Target, a DUF1877 domain-containing protein from Chryseobacterium: MGIIVSYSVVSDENIVKEVEENMNTKISIEDIINQYSNKIESFTTYVKTWDPLYFLLYQLSSNKHFLKLREYHRSPETNEYTKVFSKEEVYELFKELQNINLEALIISLDNEGFKKDISTEEGYNMELIFNIEGIFIEFNELKNAVNKAYTLKSKLIQILFP

Starting design, a 69-residue minibinder: MVEVFERLKEHHSEEDAQLLLGLFLNHKNEGMTEEQIFAVNDEGLSRGLSYEEMRALIKRKAEEYRRAQ

A model of the two together, with the target as the first chain:
Amino acid sequence: MGIIVSYSVVSDENIVKEVEENMNTKISIEDIINQYSNKIESFTTYVKTWDPLYFLLYQLSSNKHFLKLREYHRSPETNEYTKVFSKEEVYELFKELQNINLEALIISLDNEGFKKDISTEEGYNMELIFNIEGIFIEFNELKNAVNKAYTLKSKLIQILFP
Amino acid sequence: MVEVFERLKEHHSEEDAQLLLGLFLNHKNEGMTEEQIFAVNDEGLSRGLSYEEMRALIKRKAEEYRRAQ
């Protein structure tokens, strides 16, 4: 059992407002997004390795914009976590993702010292941090979602849910 | 393992090469040696295997190596 991440590219500001208005209500943000699924492109994986990826991205770049991936708001009613990225935040993420050094990422993921450090810091079991394919899946999904949102000059809604 | 990735990119998209490398690294964490990884990578690339065929080869070889231990 674990928490998965979804990224939704949302151009319609009325939908964004509906999401923002319901972050603390009994209404599920995922349900709102699904209601509009014909208007929204969503990028979802089920590999549950998003937080190790976020830690790695921050460590490799020291980039404050990657910290925003962890600034989500926890719903008191639904246990969902939601972050709405402004168009400006999407642009900054897009730029910084282009600057990620893939060789450094590979070296870090192959490094036993790094895996030990991340497990100590985050309390992850070894199964999650050893799923390197999962980390690449999450990395590519994040890139695809941010690229799409940037191309469309759109906001991006990050949802973490069980 | 950077060298494995660079060779994968000669035959596959960067995204597919990342996923294939990730699969190799998952099996490395479970005991697949770098020598075994290089051998499987060389076999698959020399045969011109597709992405899905490469995935199947990697999984089969990793299991074979595990059973031989």
């Amino acid at each position: 059992m674990g928490i998965i991440v979804s990224y939704s590219v949302v151009s319609d500001e009325n939908i964004v407002k509906e999401v923002e208005e319901n972050m603390n209500t009994k209404i599920s943000i995922e349900d709102i997004i699904n209601q509009y699924s014909n208007k929204i492109e969503s990028f979802t994986t089920y590999v549950k390795t998003w937080d190790p990826l976020y830690f790695l991205l921050y460590q490799l770049s020291s980039n404050k914009h990657f910290l925003k991936l962890r600034e989500y708001h926890r719903s008191p009613e639904t246990n969902e976590y939601t972050k709405v990225f402004s168009k400006e935040e999407v642009y900054e993420l897009f730029k910084e993702l282009q600057n990620i050094n893939l060789e450094a990422l590979i070296i870090s993921l192959d490094n036993e010292g790094f895996k030990k450090d991340i497990s100590t810091e985050e309390g992850y079991n070894m199964e999650l941090i050893f799923n390197i394919e999962g980390i690449f899946i999450e990395f590519n999904e994040l890139k695809n979602a941010v690229n799409k949102a940037y191309t469309l000059k759109s906001k991006l809604i990050q949802i973490l849910f069980p | 393992m950077v060298e494995v990735f660079e060779r994968l990119k000669e035959h596959h998209s960067e995204e597919d090469a990342q996923l294939l490398l990730g699969l190799f690294l998952n099996h490395k964490n479970e005991g697949m040696t770098e020598e075994q990884i290089f051998a499987v990578n060389d076999e698959g690339l020399s045969r011109g295997l597709s992405y899905e065929e490469m995935r199947a080869l990697i999984k089969r070889k990793a299991e074979e190596y595990r059973r031989a231990q």

The site is mostly helical. The target offers hydrophobic Leu102, Ile106, Ile107, Ile132, Phe136 and Ile137, alongside acidic Glu103, Asp110 and Glu133 and several other polar groups. The binder meets it mainly with the second of its four helices. Every structure and binding outcome here comes from computation rather than experiment. All mutations are in the binder, and each mutant is built on, and compared with, the best design so far.

## Leu23Ala

Binder Leu23, in helix 2, rests against target Glu133. What happens when it shrinks to alanine?

Result: The mutant ranks worse. Alanine hardly reaches Glu133, so the leucine probably supplies useful packing.

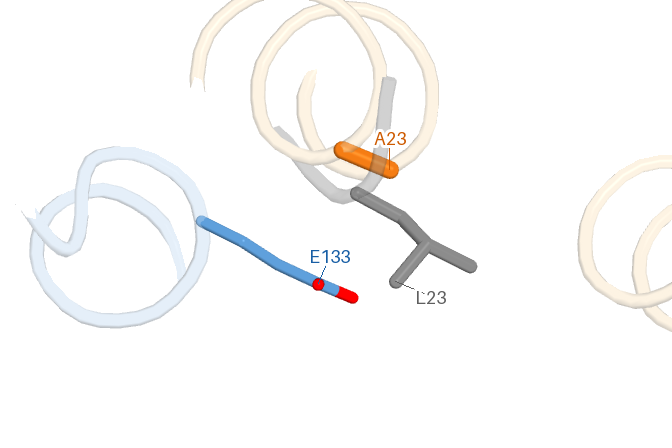
Leu23Ala beside target Glu133, with the old side chain gray, the new one orange and the target blue. Here and below, any dashes link polar atoms that lie close in one sampled model; some don't hold up in repeat predictions, and the text doesn't count them.

## Leu23Tyr

How does a larger residue, tyrosine, fare in the same spot against target Glu133?

Result: It scores far below the starting design, and its placement on the target is uncertain. With smaller and larger replacements both losing, leucine's size and shape seem to suit this position.

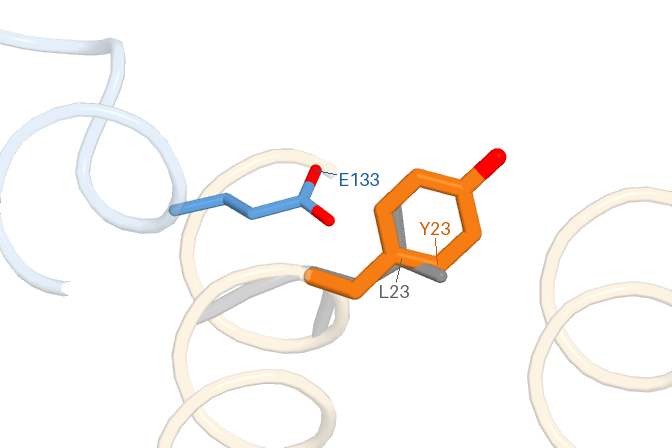
Leu23Tyr overlaid on the earlier pose, with target Glu133.

## Asn26Tyr

Binder Asn26, in helix 2, hydrogen-bonds to target Asn131 and the backbone of Ile132 and Glu133. What does tyrosine do here?

Result: It is predicted to weaken binding greatly, and no reliable bound arrangement emerges. A bulky ring probably cannot reproduce the short amide's hydrogen bonds.

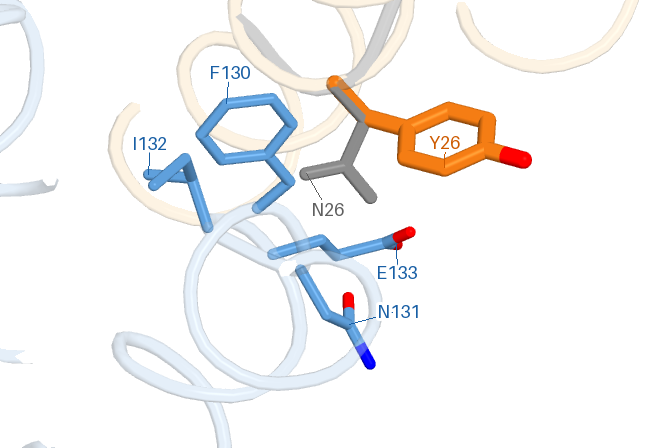
Asn26Tyr overlaid on the earlier pose, with target Asn131, Ile132 and Glu133.

## Leu25Trp

Binder Leu25, in helix 2, lies against target Asp110 and Ile132. How does tryptophan compare?

Result: The mutant is predicted to bind worse. Tryptophan keeps both contacts and adds target Ile106 and Leu109, so the contacts alone do not explain the loss. Touching more need not mean fitting better.

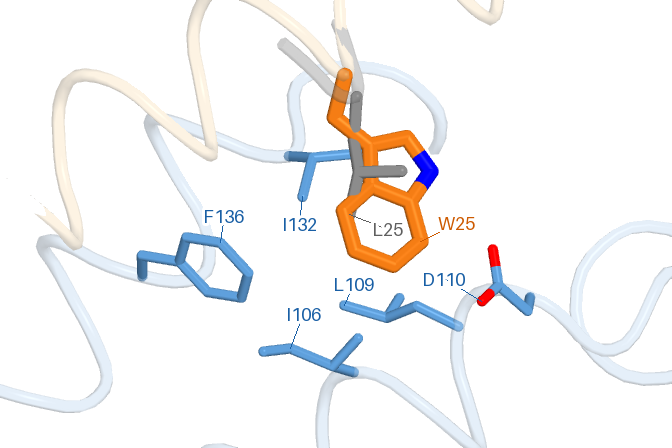
Leu25Trp among target Ile106, Leu109, Asp110 and Ile132.

## Gly22Ile

Binder Gly22, in helix 2, only grazes target Ile132, Glu133 and Phe136. What follows from giving it an isoleucine side chain?

Result: The mutant ranks far worse and cannot be placed with confidence. Glycine likely lets the helix approach closely, leaving no room for a branched side chain.

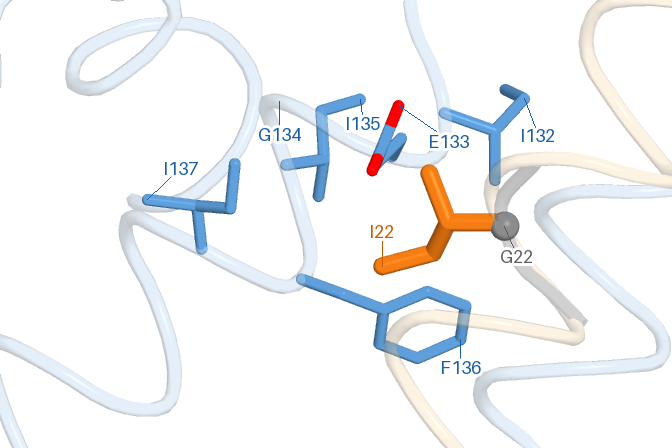
Gly22Ile overlaid on the earlier pose, with target Ile132, Glu133 and Phe136.

## Leu19Thr and Asn26Tyr

In binder helix 2, Leu19 covers target Phe136 and Ile137, while Asn26 bonds to target Asn131 and the adjoining backbone. What if they become threonine and tyrosine, respectively?

Result: The pair is computed to be highly unfavorable, with no dependable pose. Asn26Tyr already loses heavily alone, so the effect of Leu19Thr stays unknown.

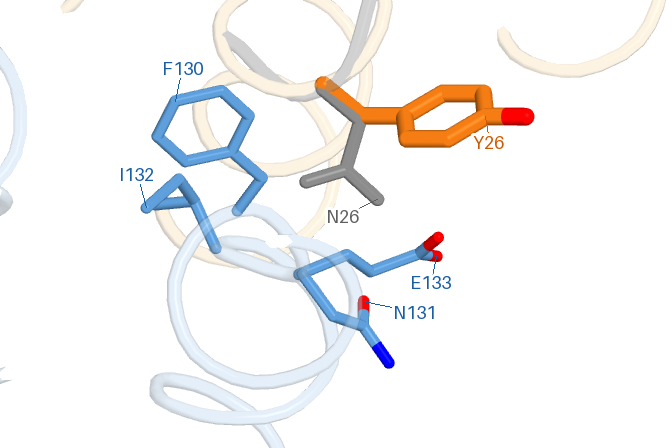
Asn26Tyr from the double mutant, overlaid on the earlier pose, with target Phe130 through Glu133.

## Asn29Asp

Binder Asn29, in helix 2, hydrogen-bonds to target Lys115 and the backbone of Phe130. How does aspartate, similar in shape but negative, perform?

Result: It scores far below the starting design, leaving the binding geometry unresolved. Aspartate could pair with lysine, but it lacks the amide's hydrogen-bond donor and may be repelled by nearby target Glu112.

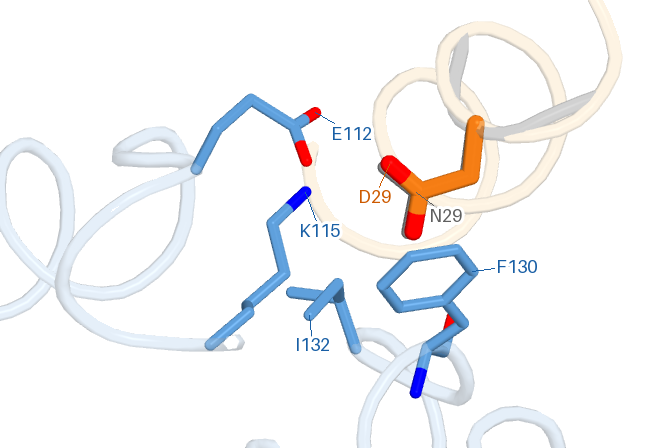
Asn29Asp overlaid on the earlier pose, with target Glu112, Lys115 and Phe130.

## Phe5Tyr and Leu25Lys

Binder Phe5, in helix 1, touches target Ile106, and binder Leu25 touches target Asp110 and Ile132. What comes of tyrosine at 5 with lysine at 25?

Result: Predicted binding weakens sharply, and the pose is uncertain. Burying polar groups against isoleucines may be costly, though the two mutations cannot be judged separately.

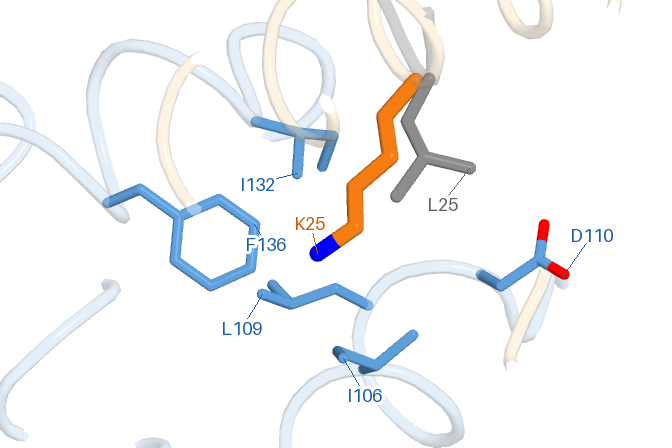
Leu25Lys overlaid on the earlier pose, with target Ile106, Asp110 and Ile132.

## Leu45Val

Binder Leu45, in helix 3, has no lasting contact with the target. What does a swap to valine do?

Result: The mutant ranks better and becomes the best design so far. Valine also stays off the target, and binder Leu21 loses its contact with target Phe136. The contacts do not explain the gain.

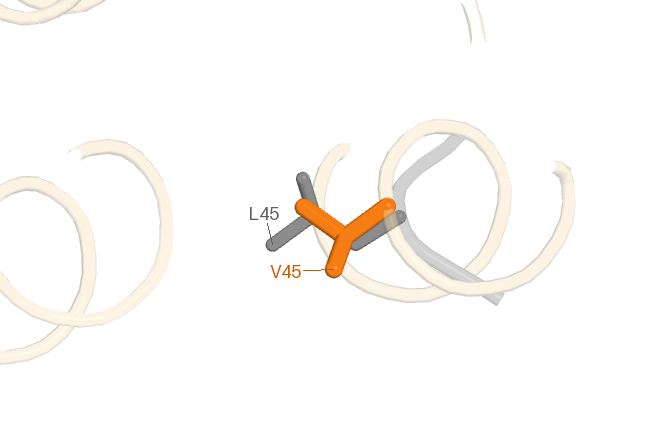
Leu45Val, with no target residue close enough to draw.

## Phe5Trp and Glu15Arg

Binder Phe5 now sits against target Leu102 and Ile106, and binder Glu15, in helix 2, against target Asn140. How do tryptophan at 5 and arginine at 15 fare?

Result: Together they rank far worse. Trp5 touches target Glu103 instead, and Arg15 only brushes Asn140. Binder Glu14 also loses target Leu102, and binder Asn29 its bond to the target backbone. Lost hydrophobic packing may contribute, but neither mutation is tested alone.

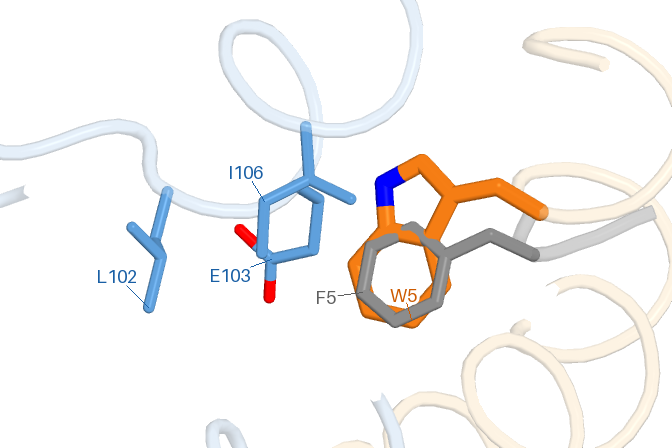
Phe5Trp beside target Leu102, Glu103 and Ile106.

## Leu25Asp

What if binder Leu25, against target Asp110 and Ile132, becomes aspartate?

Result: The mutant is predicted to bind far worse, with no trustworthy placement. Aspartate probably gives up packing with Ile132 while repelling Asp110.

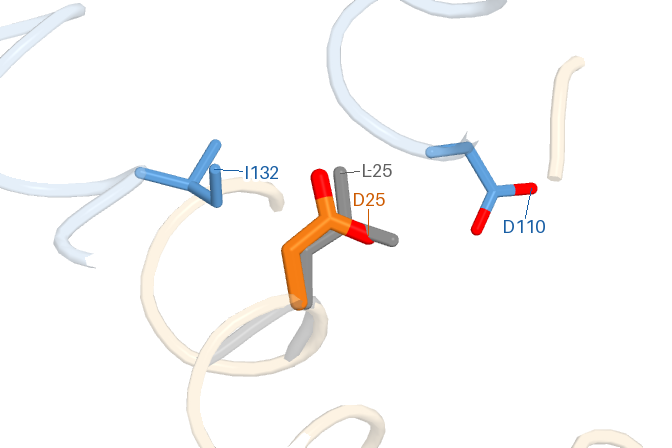
Leu25Asp overlaid on the earlier pose, with target Asp110 and Ile132.

## Glu6Arg and Gln18Thr

Binder Glu6, in helix 1, lies near the like-charged target Glu103. Binder Gln18, in helix 2, touches target Phe136 and hydrogen-bonds to Asn140. What happens with arginine at 6 and threonine at 18?

Result: The pair is predicted to strengthen binding, and both mutations are carried forward with Leu45Val. Arg6 forms a salt bridge with target Glu103, which binder Phe5 now also touches. Thr18 keeps the Phe136 contact but loses the hydrogen bond. Turning repulsion into attraction is a plausible reason, although neither mutation's share is isolated.

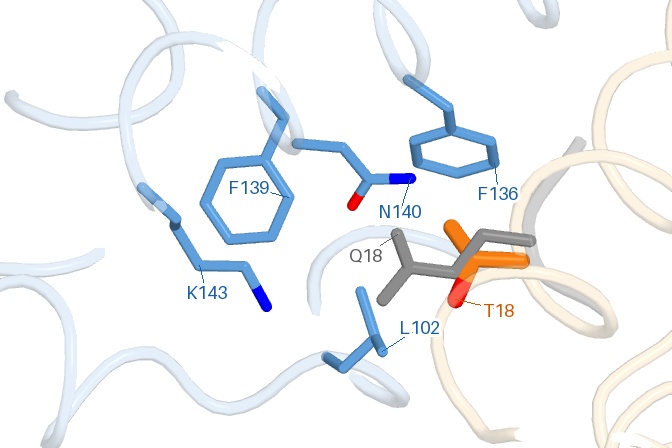
Gln18Thr near target Leu102, Phe136 and Asn140.

## Met1Tyr

Binder Met1, just ahead of helix 1, leans on target Asp110. What is the effect of tyrosine there?

Result: It is computed to be strongly unfavorable. Tyr1 makes no persistent contact, binder Arg6 loses its salt bridge, and binder Leu25 and Glu34 no longer sit by Asp110. The mutation may shift how the binder lies on the target.

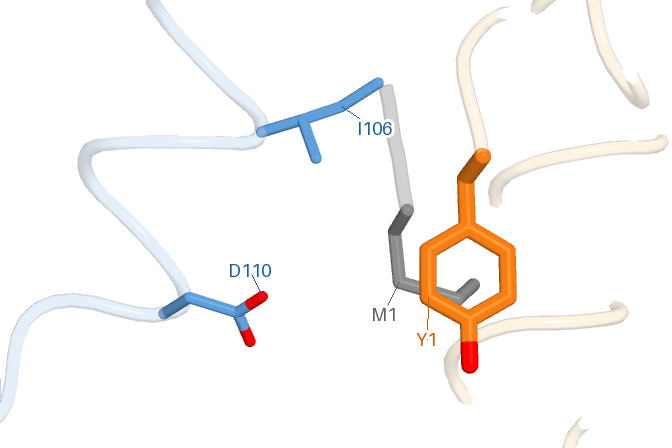
Met1Tyr with target Ile106 and Asp110.

## Glu34Asp

Binder Glu34, in helix 3, holds a negative charge near target Asp110. How does aspartate, equally charged but shorter, compare?

Result: It scores above the best design so far and is kept. Asp34 has no regular contact with the target, suggesting that drawing the charge back eases repulsion.

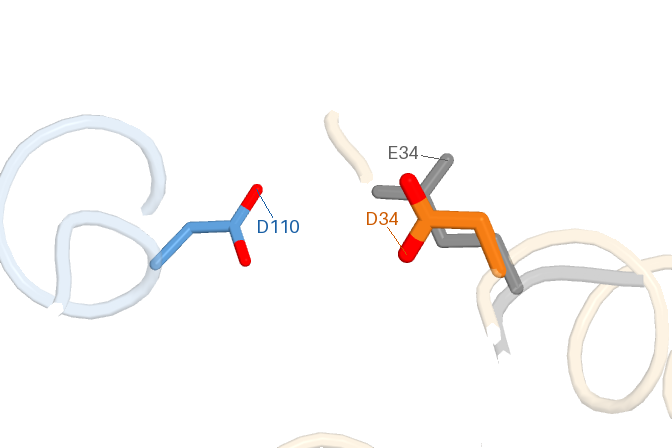
Glu34Asp with target Asp110.

## Glu14Met

Binder Glu14, in helix 2, rests on the hydrophobic target Leu102. What does methionine do in its place?

Result: The mutant ranks worse. Methionine scarcely meets Leu102, and a new hydrogen bond from binder Glu15 to target Asn144 apparently does not compensate.

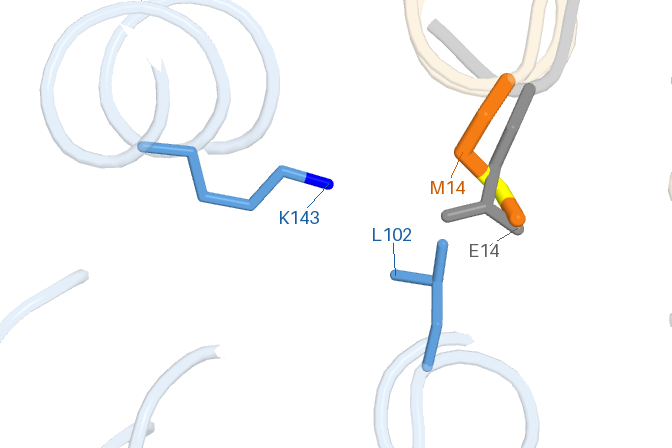
Glu14Met with target Leu102 and Lys143.

## Lys28Leu

Binder Lys28, in helix 2, forms a salt bridge with target Asp110. What if leucine replaces it?

Result: Binding is predicted to weaken greatly. Leucine hardly reaches Asp110, binder Leu25 loses that contact too, and binder Asn29 loses its bond to the target backbone, although binder Glu15 gains one to target Asn144. The salt bridge likely anchors this end of the helix.

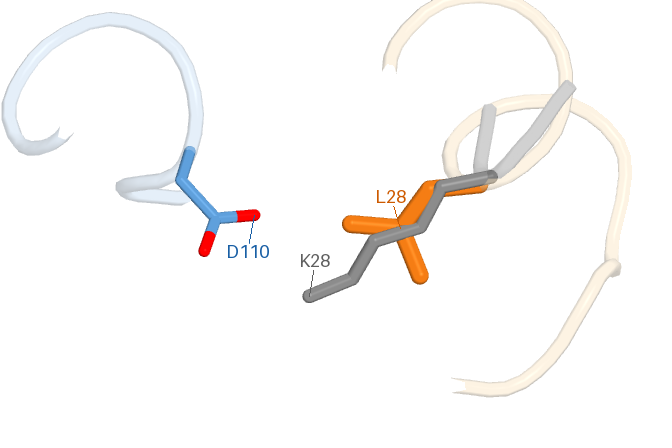
Lys28Leu with target Asp110.

## Leu25Asn

How does asparagine, polar but uncharged, fare in place of binder Leu25 against target Asp110 and Ile132?

Result: It scores far below the best design so far, and its bound position is doubtful. Charge alone therefore seems not to explain the losses here. Since tryptophan also loses, the position appears to prefer a medium-sized hydrophobic side chain.

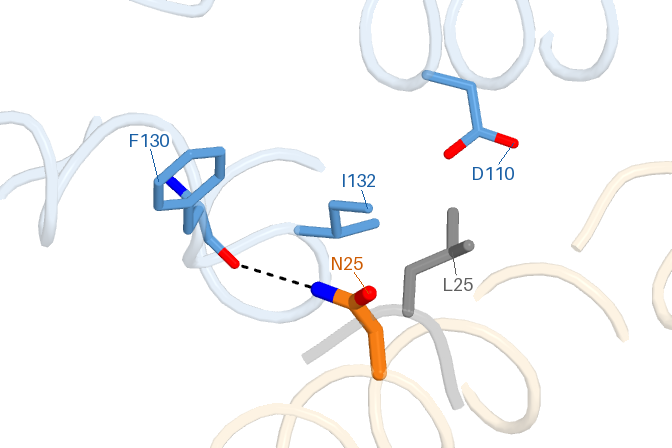
Leu25Asn overlaid on the earlier pose, with target Asp110, Phe130 and Ile132.

## The resulting design

The overall best carries Glu6Arg, Gln18Thr, Glu34Asp and Leu45Val. It ranks far better than the start, and its interface is predicted with confidence.

Final sequence: MVEVFRRLKEHHSEEDATLLLGLFLNHKNEGMTDEQIFAVNDEGVSRGLSYEEMRALIKRKAEEYRRAQ

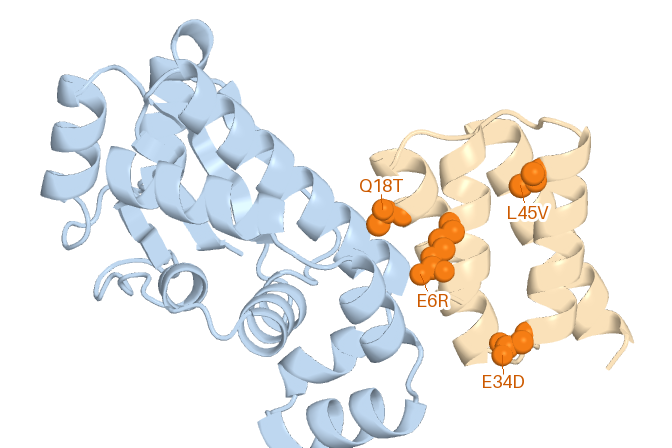
The final complex, with the target pale blue, the binder pale orange and side chains that differ from the start as orange spheres.

## What this target wants

The predictions favor a closely fitting helix 2, with glycine at binder position 22 and leucines at 23 and 25. Binder Phe5, Leu19 and Leu21 cover the target's hydrophobic Leu102, Ile106, Phe136 and Ile137, though none of the three is mutated alone. Short amides at binder positions 26 and 29 supply hydrogen bonds to target Asn131, Lys115 and the backbone around Asn131.

They also favor positive charges facing the target's acids: binder Arg6 at Glu103, Lys28 at Asp110 and the untested Arg55 at Glu133. Met1 and Glu14 are preferred to the replacements tried, and Val45 helps for reasons the contacts do not reveal.

The predictions argue against bulk at binder positions 22 and 26, large rings at 23 and 25, polar residues at 25, and negative charge close to the target's acidic side chains.